# Remodelling a nanobody against a Vibrio DNA transformation protein

The starting design is a 113-residue nanobody that sits across a helix and the neighbouring strands of its target, a DNA transformation protein from Vibrio (possibly a single domain of it). All structures here are modelled, and computation rather than measurement decides whether a replacement helps, harms or maintains binding.

Target sequence: MFGGFGLFKDKIMFALVHKEHIYFRFDDASQHTFEPEALIRFTYKKSGSITNTQYFTHESFKSNTALVLEHAQNALIRAEQRKQSSRVSFNEQRIKDLPNMTYNMEIMLKKSGVDSVTALKRLGALQSFVRLKKQFPEIGDKAVLSIQGAISGRHSAVLAKSERSKLLRLVKAI

Starting nanobody: QVQLVESGGGLVQPGRSLRLSCAASGYTGDIIIMAWYRQAPGKQRELVASILAGVYPNYADSVKGRFTISRDNGKNTVYLQMNSLKPEDTAVYYCNVPGKNYWGQGTQVTVSS

Structure prediction before any mutation:
């Protein structure tokens, strides 16, 4: 890592640390509010030539812990989305095709970083709902039941009463 | 079901140390980011420290050099070592997985002569 190290989730790098500076991946301006000239790009030399990366730092990351945390959360979400988008090229079952799911729910889940059936099953209903609620605060708590049914191949109405009550209790604690 | 349980708080004199623990359970995936917050009476909850990927810590300016956040490898347990405690550190301390709206009861830290 050229005198530094990467920060990973499931082998996908979302940040990099070099000489005590943290760098986040930005692919376009919508992912931050910094002026372009204030961003410092991470570059490294390989075989005599300079390689530009899409990892950037900012002076504020030295002292603004909350801002670092915010960018880390968003970079992590974007890194997960990049991996899940590459898997969409397989002939994989779509989220909208699962029980209780719709085109609109699939779109909202994708915007929340849950963009495949594999990701939905790996995260589970509660974690998927937490991401969904953060992105769409107006969504009702019963959506967690729809997701649980989708993961297990069941209509939400046939979930056991104890399972339903547990999920709703956990969601309301959010 | 997701639970966060903080422990290790207490009443201590200025200049002393405490070690807080936070056990997270009920998660179905890897927890990558964990953080400690605190809330003093009449104040808003504030970020104290975070740890990214178990290896990159960040600290609020008010605690740098005095507090150390750490995490057990392979466990969902995060720690906050608090050294050189000051009366200003008096608060209820909470751990959290940022981006999640899961909060425990917290653990009270009181620094008083």
């Amino acid at each position: 890592m050229f005198g530094g190290f990467g920060l990973f989730k499931d082998k996908i790098m979302f940040a990099l640390v070099h000489k005590e500076h943290i760098y986040f991946r930005f692919d376009d301006a919508s992912q931050h509010t910094f002026e372009p000239e204030a961003l410092i790009r991470f570059t490294y030399k390989k075989s005599g030539s300079i390689t530009n990366t899409q990892y950037f730092t900012h002076e504020s990351f030295k002292s603004n812990t909350a801002l670092v945390l915010e960018h880390a959360q968003n970079a992590l979400i974007r890194a997960e989305q990049r991996k899940q988008s590459s898997r969409v090229s397989f002939n994989e079952q779509r989220i909208k095709d699962l029980p209780n799911m719709t085109y609109n729910m699939e779109i909202m889940l994708k915007k929340s970083g849950v963009d495949s059936v594999t990701a939905l099953k790996r995260l589970g209903a509660l974690q998927s709902f937490v991401r969904l609620k953060k992105q769409f605060p107006e969504i009702g708590d019963k959506a967690v039941l729809s997701i649980q049914g989708a993961i297990s191949g069941r209509h939400s109405a046939v979930l056991a009463k104890s399972e339903r009550s547990k999920l709703l209790r956990l969601v309301k604690a959010i | 079901q997701v639970q966060l349980v903080e422990s290790g708080g207490g009443l201590v004199q200025p200049g002393r140390s405490l070690r807080l623990s936070c056990a997270a359970s009920g998660y179905t995936g890897d927890i990558i980011i964990m953080a400690w917050y605190r809330q003093a009476p009449g104040k808003q909850r504030e970020l104290v420290a975070s740890i990214l990927a178990g290896v990159y810590p960040n600290y609020a300016d008010s605690v740098k050099g005095r507090f150390t956040i750490s995490r057990d490898n392979g466990k969902n347990t995060v720690y906050l070592q608090m050294n050189s405690l000051k009366p200003e550190d008096t608060a209820v301390y909470y751990c959290n997985v940022p981006g999640k709206n899961y909060w425990g009861q917290g653990t009270q830290v009181t620094v008083s002569s």

Numbering runs sequentially along each chain and follows no antibody scheme. The binder covers the target helix, from Thr65 to Leu76, with residues including Ile33 in CDR1, framework Leu47, Asn58 in CDR2 and Pro98 in CDR3. Its Leu52, Ala53 and Tyr56 gather around Leu7 on the target's strands, while its Ile32 bridges strands and helix. This design is the first parent sequence.

## p.Asn101Asp

The replacement p.Asn101Asp in CDR3 leaves predicted affinity about the same. Neither the amide nor the carboxylate holds a steady contact with the target, so the added charge has no evident partner. The parent sequence keeps Asn101.

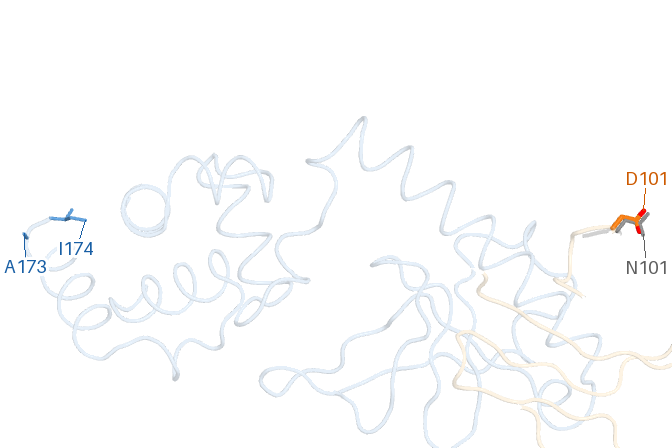
Close-up of p.Asn101Asp, with the old side chain in gray, the new one in orange, and target Ala173 and Ile174 in blue. In every panel, a dashed line is a polar contact in that particular model; some don't hold up in repeat predictions, and the text doesn't count them.

## p.Tyr102Pro

With p.Tyr102Pro, the mutant comes out level in the prediction. Proline removes an aromatic ring and restricts the CDR3 backbone, but neither residue engages the target consistently. Tyr102 stays.

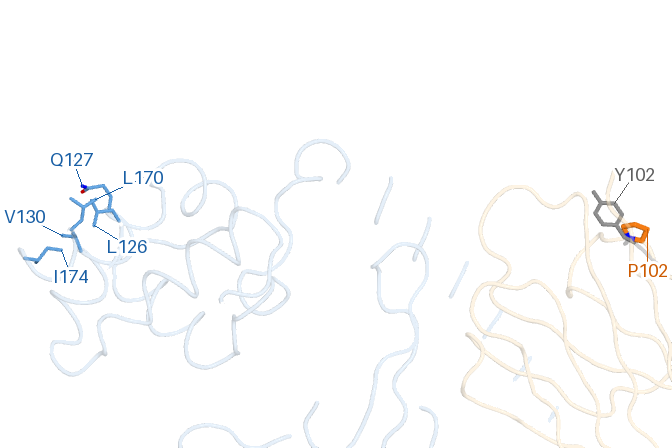
The p.Tyr102Pro site, drawn with target Leu126, Gln127, Val130, Leu170 and Ile174.

## p.Asn58Tyr

The CDR2 mutant p.Asn58Tyr is expected to be a weaker binder. Tyrosine meets the same target helix residues as asparagine, Thr65 and Val68. The ring finds no new partner and may be too bulky for this spot, so it is not retained.

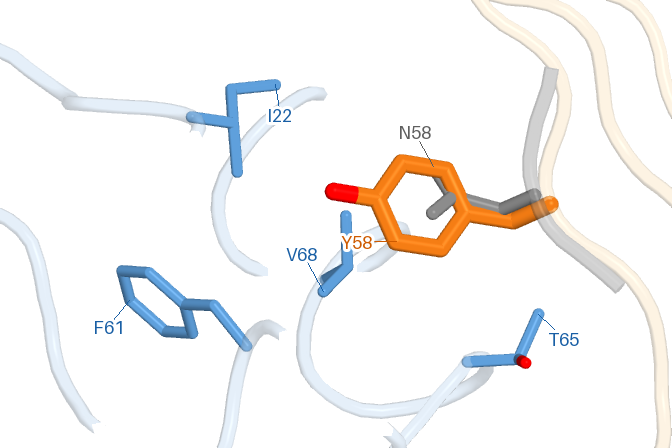
The replacement p.Asn58Tyr with target Ile22, Phe61, Thr65 and Val68.

## p.Tyr102Arg

The replacement p.Tyr102Arg is computed to be neutral. Like tyrosine and proline at this CDR3 position, the positively charged arginine forms no lasting target contact. The parent sequence is unchanged.

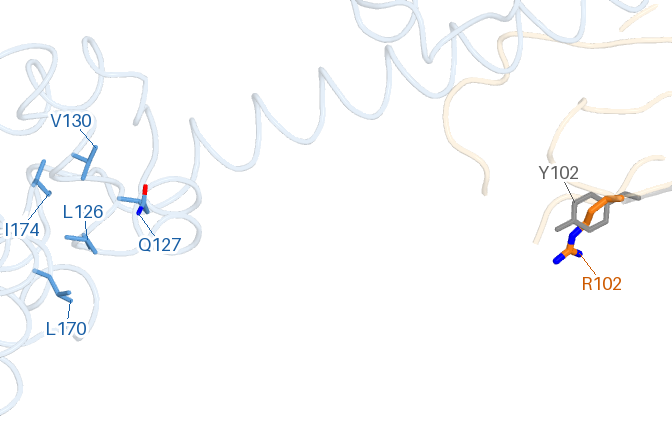
A view of p.Tyr102Arg with target Leu126, Gln127, Val130, Leu170 and Ile174.

## p.Asp30Ser and p.Val55Phe

Together, p.Asp30Ser in CDR1 and p.Val55Phe in CDR2 come out behind in the prediction. Serine removes a negative charge that lies near target Asp10, but the nanobody also docks differently, leaving Ser30 grazing target Lys62, Ser63 and Thr65. Binder position 55 moves from the fringe of target Phe5 and Leu7 onto Leu69. Neither replacement can be blamed alone, and both are dropped.

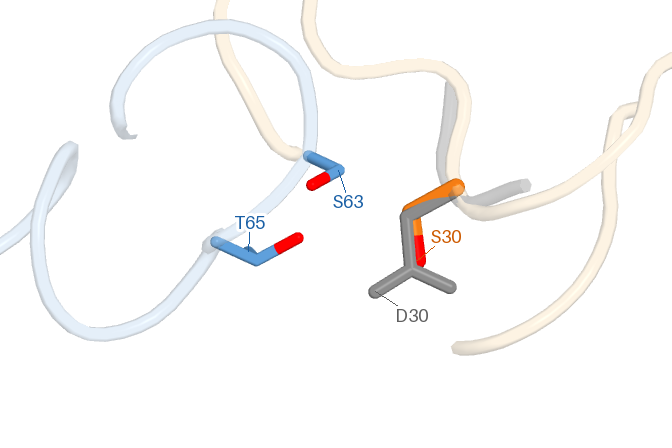
The p.Asp30Ser site with target Ser63 and Thr65, the old binder laid onto the new pose.

## p.Asn58Leu and p.Pro98Asn

Predicted affinity increases with p.Asn58Leu and p.Pro98Asn. In CDR2, Leu58 keeps target Thr65 and Val68 and adds Leu69, plausibly because an aliphatic side chain suits this largely nonpolar helix face. In CDR3, Asn98 rests against target Leu76, whereas proline meets Leu69 and Gln73.

Elsewhere, binder Asp30 gains a salt bridge to target Lys9, and binder Ser50 reaches target Leu69. The credit belongs to the pair, and both enter the parent sequence.

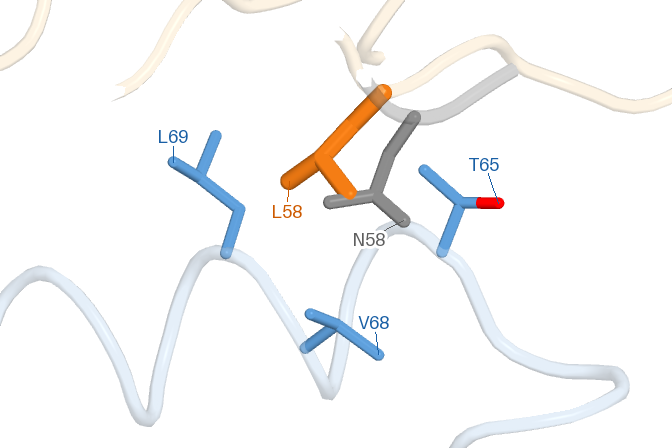
The replacement p.Asn58Leu with target Thr65, Val68 and Leu69.

## p.Val55Trp and p.Tyr56Asn

The CDR2 pair p.Val55Trp and p.Tyr56Asn is computed to be strongly unfavorable. Asn56 gives up the tyrosine's contacts with target Leu7, Val17 and Ile22, while Trp55 spreads over target Val17, Glu20, His21 and Ile22.

Binder Tyr37 gains a hydrogen bond to target Gln73, and binder Lys100 a salt bridge to Glu80, but contacts with target Lys9 and Ala72 are lost. The tryptophan may be a poor substitute for a ring at position 56. Neither replacement is kept.

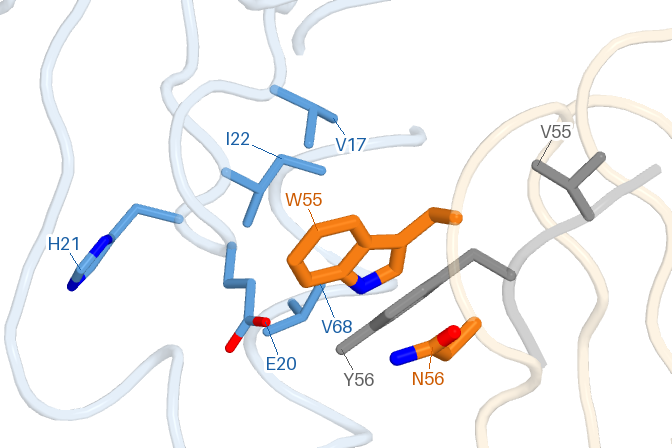
The replacements p.Val55Trp and p.Tyr56Asn with target Val17, Glu20, His21 and Ile22, the old binder laid onto the new pose.

## p.Ala53Gly

The mutant p.Ala53Gly is expected to be a stronger binder. Alanine's methyl group lies against target Leu7, which glycine only brushes. Nearby in CDR2, Val55 now settles on target Phe5, and Tyr56 hydrogen-bonds to the backbone of target Glu20. Removing the methyl may give the loop the room or flexibility to seat these neighbours.

At target Lys9, binder Asp30 trades its salt bridge for a backbone hydrogen bond, and binder Ile32 loses contact. Gly53 is carried forward.

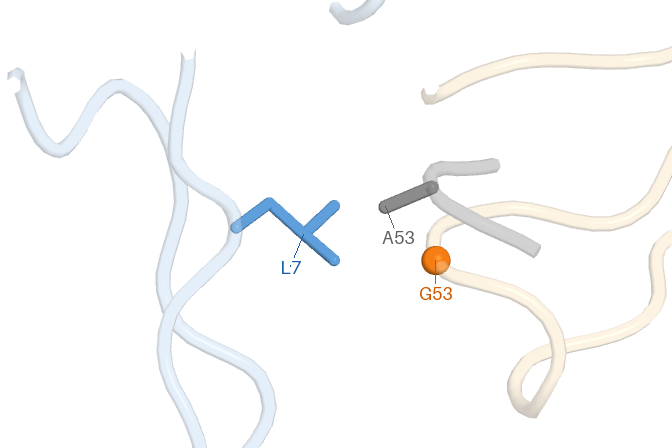
Close-up of p.Ala53Gly and target Leu7.

## p.Ile32Trp

Predicted affinity decreases sharply with p.Ile32Trp in CDR1. Isoleucine leans on target Phe14, and tryptophan extends to Lys9 and Leu76 as well. However, binder Asp30 loses its backbone hydrogen bond to Lys9, and the parent's salt bridge from Lys100 to target Glu80 disappears. The indole probably makes room for itself at the expense of other interactions. Ile32 stays.

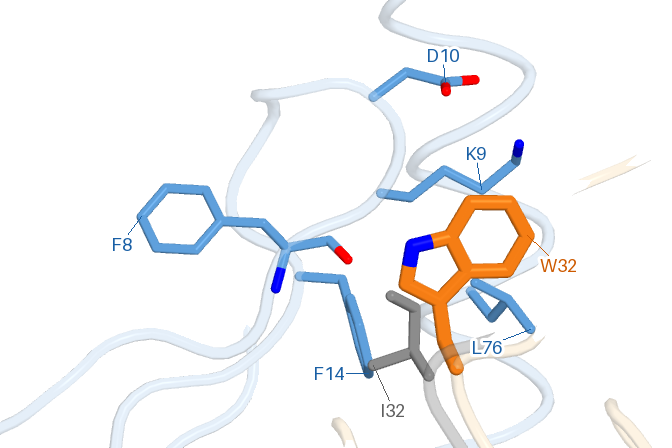
The p.Ile32Trp site among target Phe8, Lys9, Asp10, Phe14 and Leu76.

## p.Ile32Leu and p.Asn98Gly

The mutant combining p.Ile32Leu and p.Asn98Gly falls behind in the prediction. Leu32 exchanges target Phe14 for Lys9 and Leu76, while Gly98 leaves target Leu76 and only skims Gln73. Binder Asp30 escapes the like charge of target Asp10 but loses its hydrogen bond to Lys9, and binder Leu52 leaves target Leu7. Altered branching in CDR1 or the missing side chain in CDR3 could be responsible, and both replacements are discarded.

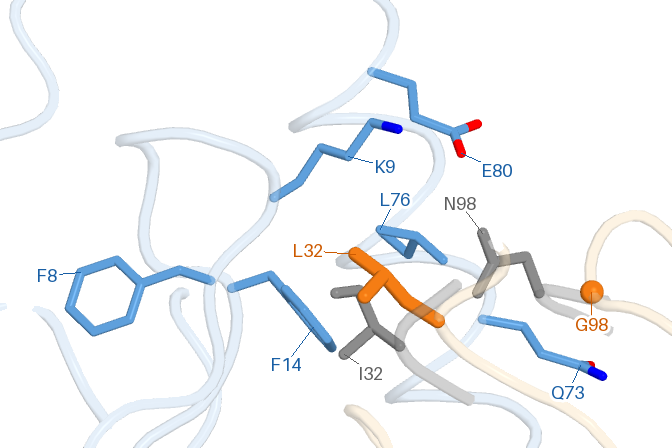
The replacements p.Ile32Leu and p.Asn98Gly with target Lys9, Phe14, Gln73 and Leu76.

## p.Leu58Ile

With p.Leu58Ile, predicted affinity holds steady. The two isomers cover the same target residues, Thr65, Val68 and Leu69, although binder Leu47 loses touch with target Ala66. This position appears to accept either branching pattern, and the parent sequence retains Leu58.

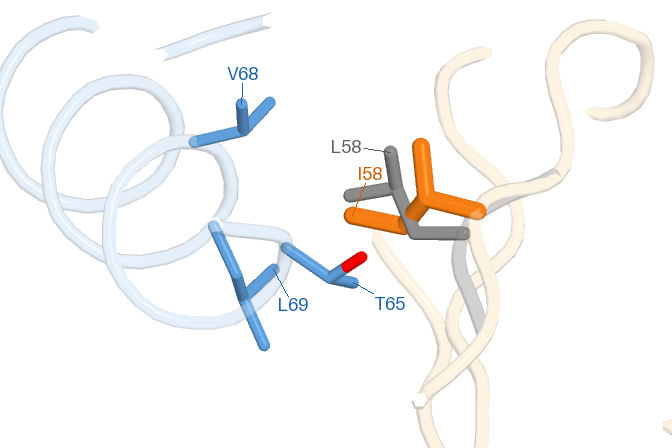
A view of p.Leu58Ile with target Thr65, Val68 and Leu69.

## p.Ile33Tyr and p.Ser50Tyr

The mutant carrying p.Ile33Tyr in CDR1 and p.Ser50Tyr in CDR2 is expected to be a much weaker binder. In the parent, Ile33 lies against target Ala72, Gln73 and Leu76, and Ser50 against target Leu69. The mutant cannot be placed reliably on the target, so crowding of the helix by two large rings is only a possible explanation. Neither is adopted.

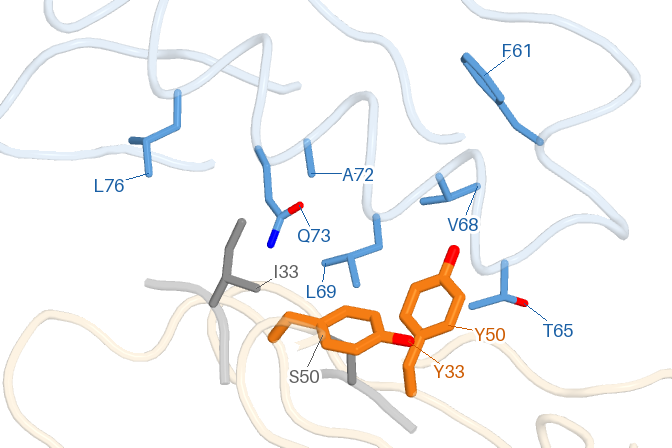
The p.Ile33Tyr and p.Ser50Tyr sites with target Leu69, Ala72, Gln73 and Leu76.

## p.Val55Phe and p.Tyr56Phe

The CDR2 combination of p.Val55Phe and p.Tyr56Phe is computed to be favorable. Where valine reaches only target Phe5, Phe55 also covers Gly6, Leu7 and Val17. Phe56 remains on target Val17, Glu20 and Ile22, giving up the tyrosine's hydrogen bond, and binder Asp30 loses its backbone bond to target Lys9.

Broader hydrophobic coverage of the strands probably outweighs these polar losses. Phe55 also appears in the unfavorable pairing with Ser30, so its value may depend on the surrounding sequence. Both phenylalanines join the parent sequence.

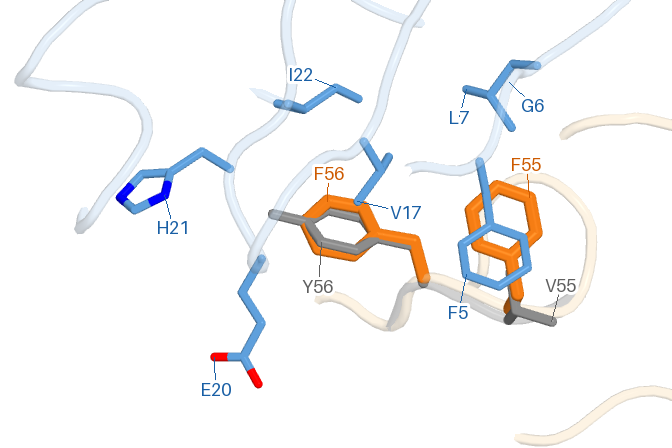
The replacements p.Val55Phe and p.Tyr56Phe with target Phe5, Gly6, Leu7, Val17, Glu20 and Ile22.

## p.Gly53Arg

The replacement p.Gly53Arg comes out far behind in the prediction. Arginine makes fuller contact with target Leu7 than glycine does, but binder Phe55, Phe56 and Leu58 lose target Val17, Glu20 and Thr65, respectively. As with alanine, a side chain here seems to hinder the seating of CDR2. Gly53 remains.

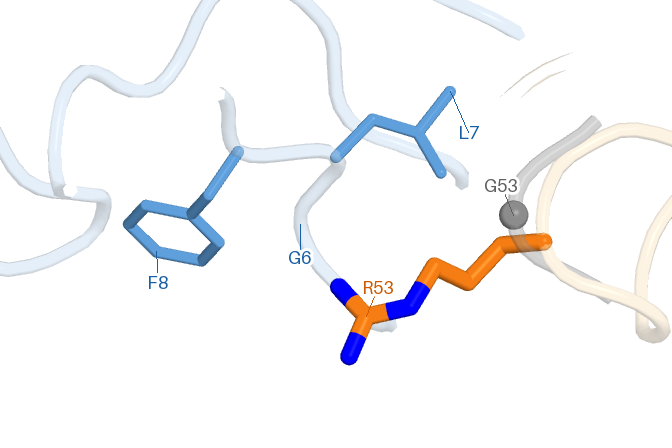
Close-up of p.Gly53Arg with target Gly6, Leu7 and Phe8.

## p.Tyr27Ile and p.Phe56Arg

With p.Tyr27Ile and p.Phe56Arg, predicted affinity decreases greatly. In the parent, CDR1 Tyr27 scarcely reaches target Glu80, while Phe56 covers target Val17, Glu20 and Ile22. No dependable docking emerges for the mutant. Putting a charge on a mostly nonpolar patch is a plausible cost, but it cannot be separated from the CDR1 change. Both are rejected.

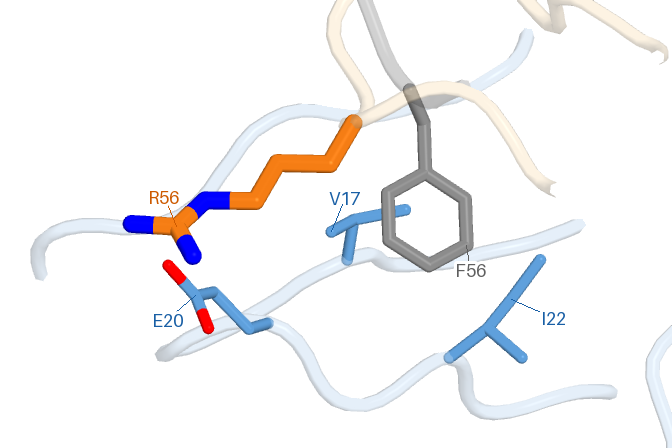
The p.Phe56Arg site with target Val17, Glu20 and Ile22, the mutant laid onto the earlier design's pose.

## p.Asp30Glu

The CDR1 mutant p.Asp30Glu is expected to bind about as well as the parent sequence. Aspartate makes only glancing contact with target Lys9. The longer glutamate hydrogen-bonds to the backbone of target Asp10 but also approaches its negative charge, and the two effects may cancel. Asp30 stays.

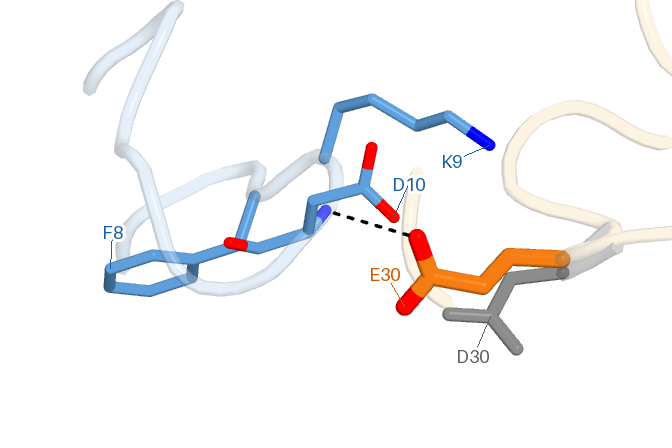
The replacement p.Asp30Glu with target Phe8, Lys9 and Asp10.

## p.Ile32Val

The prediction shows no clear change for p.Ile32Val. Valine, also compact and beta-branched, preserves the contacts with target Phe14 and Leu76 and adds Lys9. Binder Asp30 comes to rest against target Asp10 and hydrogen-bonds to its backbone, without evident benefit. Ile32 is retained.

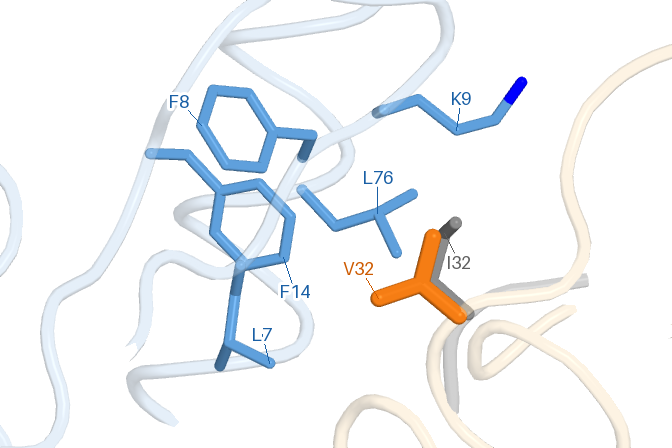
A view of p.Ile32Val with target Leu7, Phe8, Lys9, Phe14 and Leu76.

## The design with p.Ala53Gly, p.Val55Phe, p.Tyr56Phe, p.Asn58Leu and p.Pro98Asn

The best design overall carries these five replacements. Its interface is modelled with confidence, and it is expected to be a much stronger binder than the starting nanobody.

Final sequence: QVQLVESGGGLVQPGRSLRLSCAASGYTGDIIIMAWYRQAPGKQRELVASILGGFFPLYADSVKGRFTISRDNGKNTVYLQMNSLKPEDTAVYYCNVNGKNYWGQGTQVTVSS

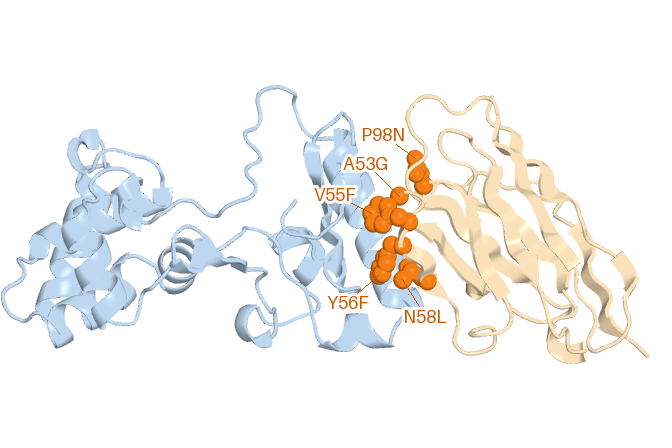
The whole final complex, with the target in pale blue, the binder in pale orange and the side chains that differ from the start as orange spheres.

The predictions favor a mostly hydrophobic interface, with aromatic residues on the target's strands and aliphatic ones along its helix. Binder Phe55 and Phe56 together cover target Phe5, Leu7, Val17 and Ile22, apparently helped by glycine at binder position 53. Leucine or isoleucine suits position 58, alongside binder Ile33, Leu47 and Ser50 on the helix, and isoleucine or valine suits position 32. Binder Asn98, adopted only together with Leu58, meets target Leu76. Polar support comes from binder Tyr59, through a backbone hydrogen bond to target Thr65, and binder Lys100, through a salt bridge to target Glu80.

The predictions disfavor bulky residues at binder positions 32, 53 and 58, as well as paired tyrosines at 33 and 50. Both mutants lacking a ring at 56 fare very poorly, though each carries a second change. The replacements tried at 101 and 102 make little difference. Extra contact from a larger side chain is a poor guide on its own, because it can come at the cost of the neighbouring residues' fit.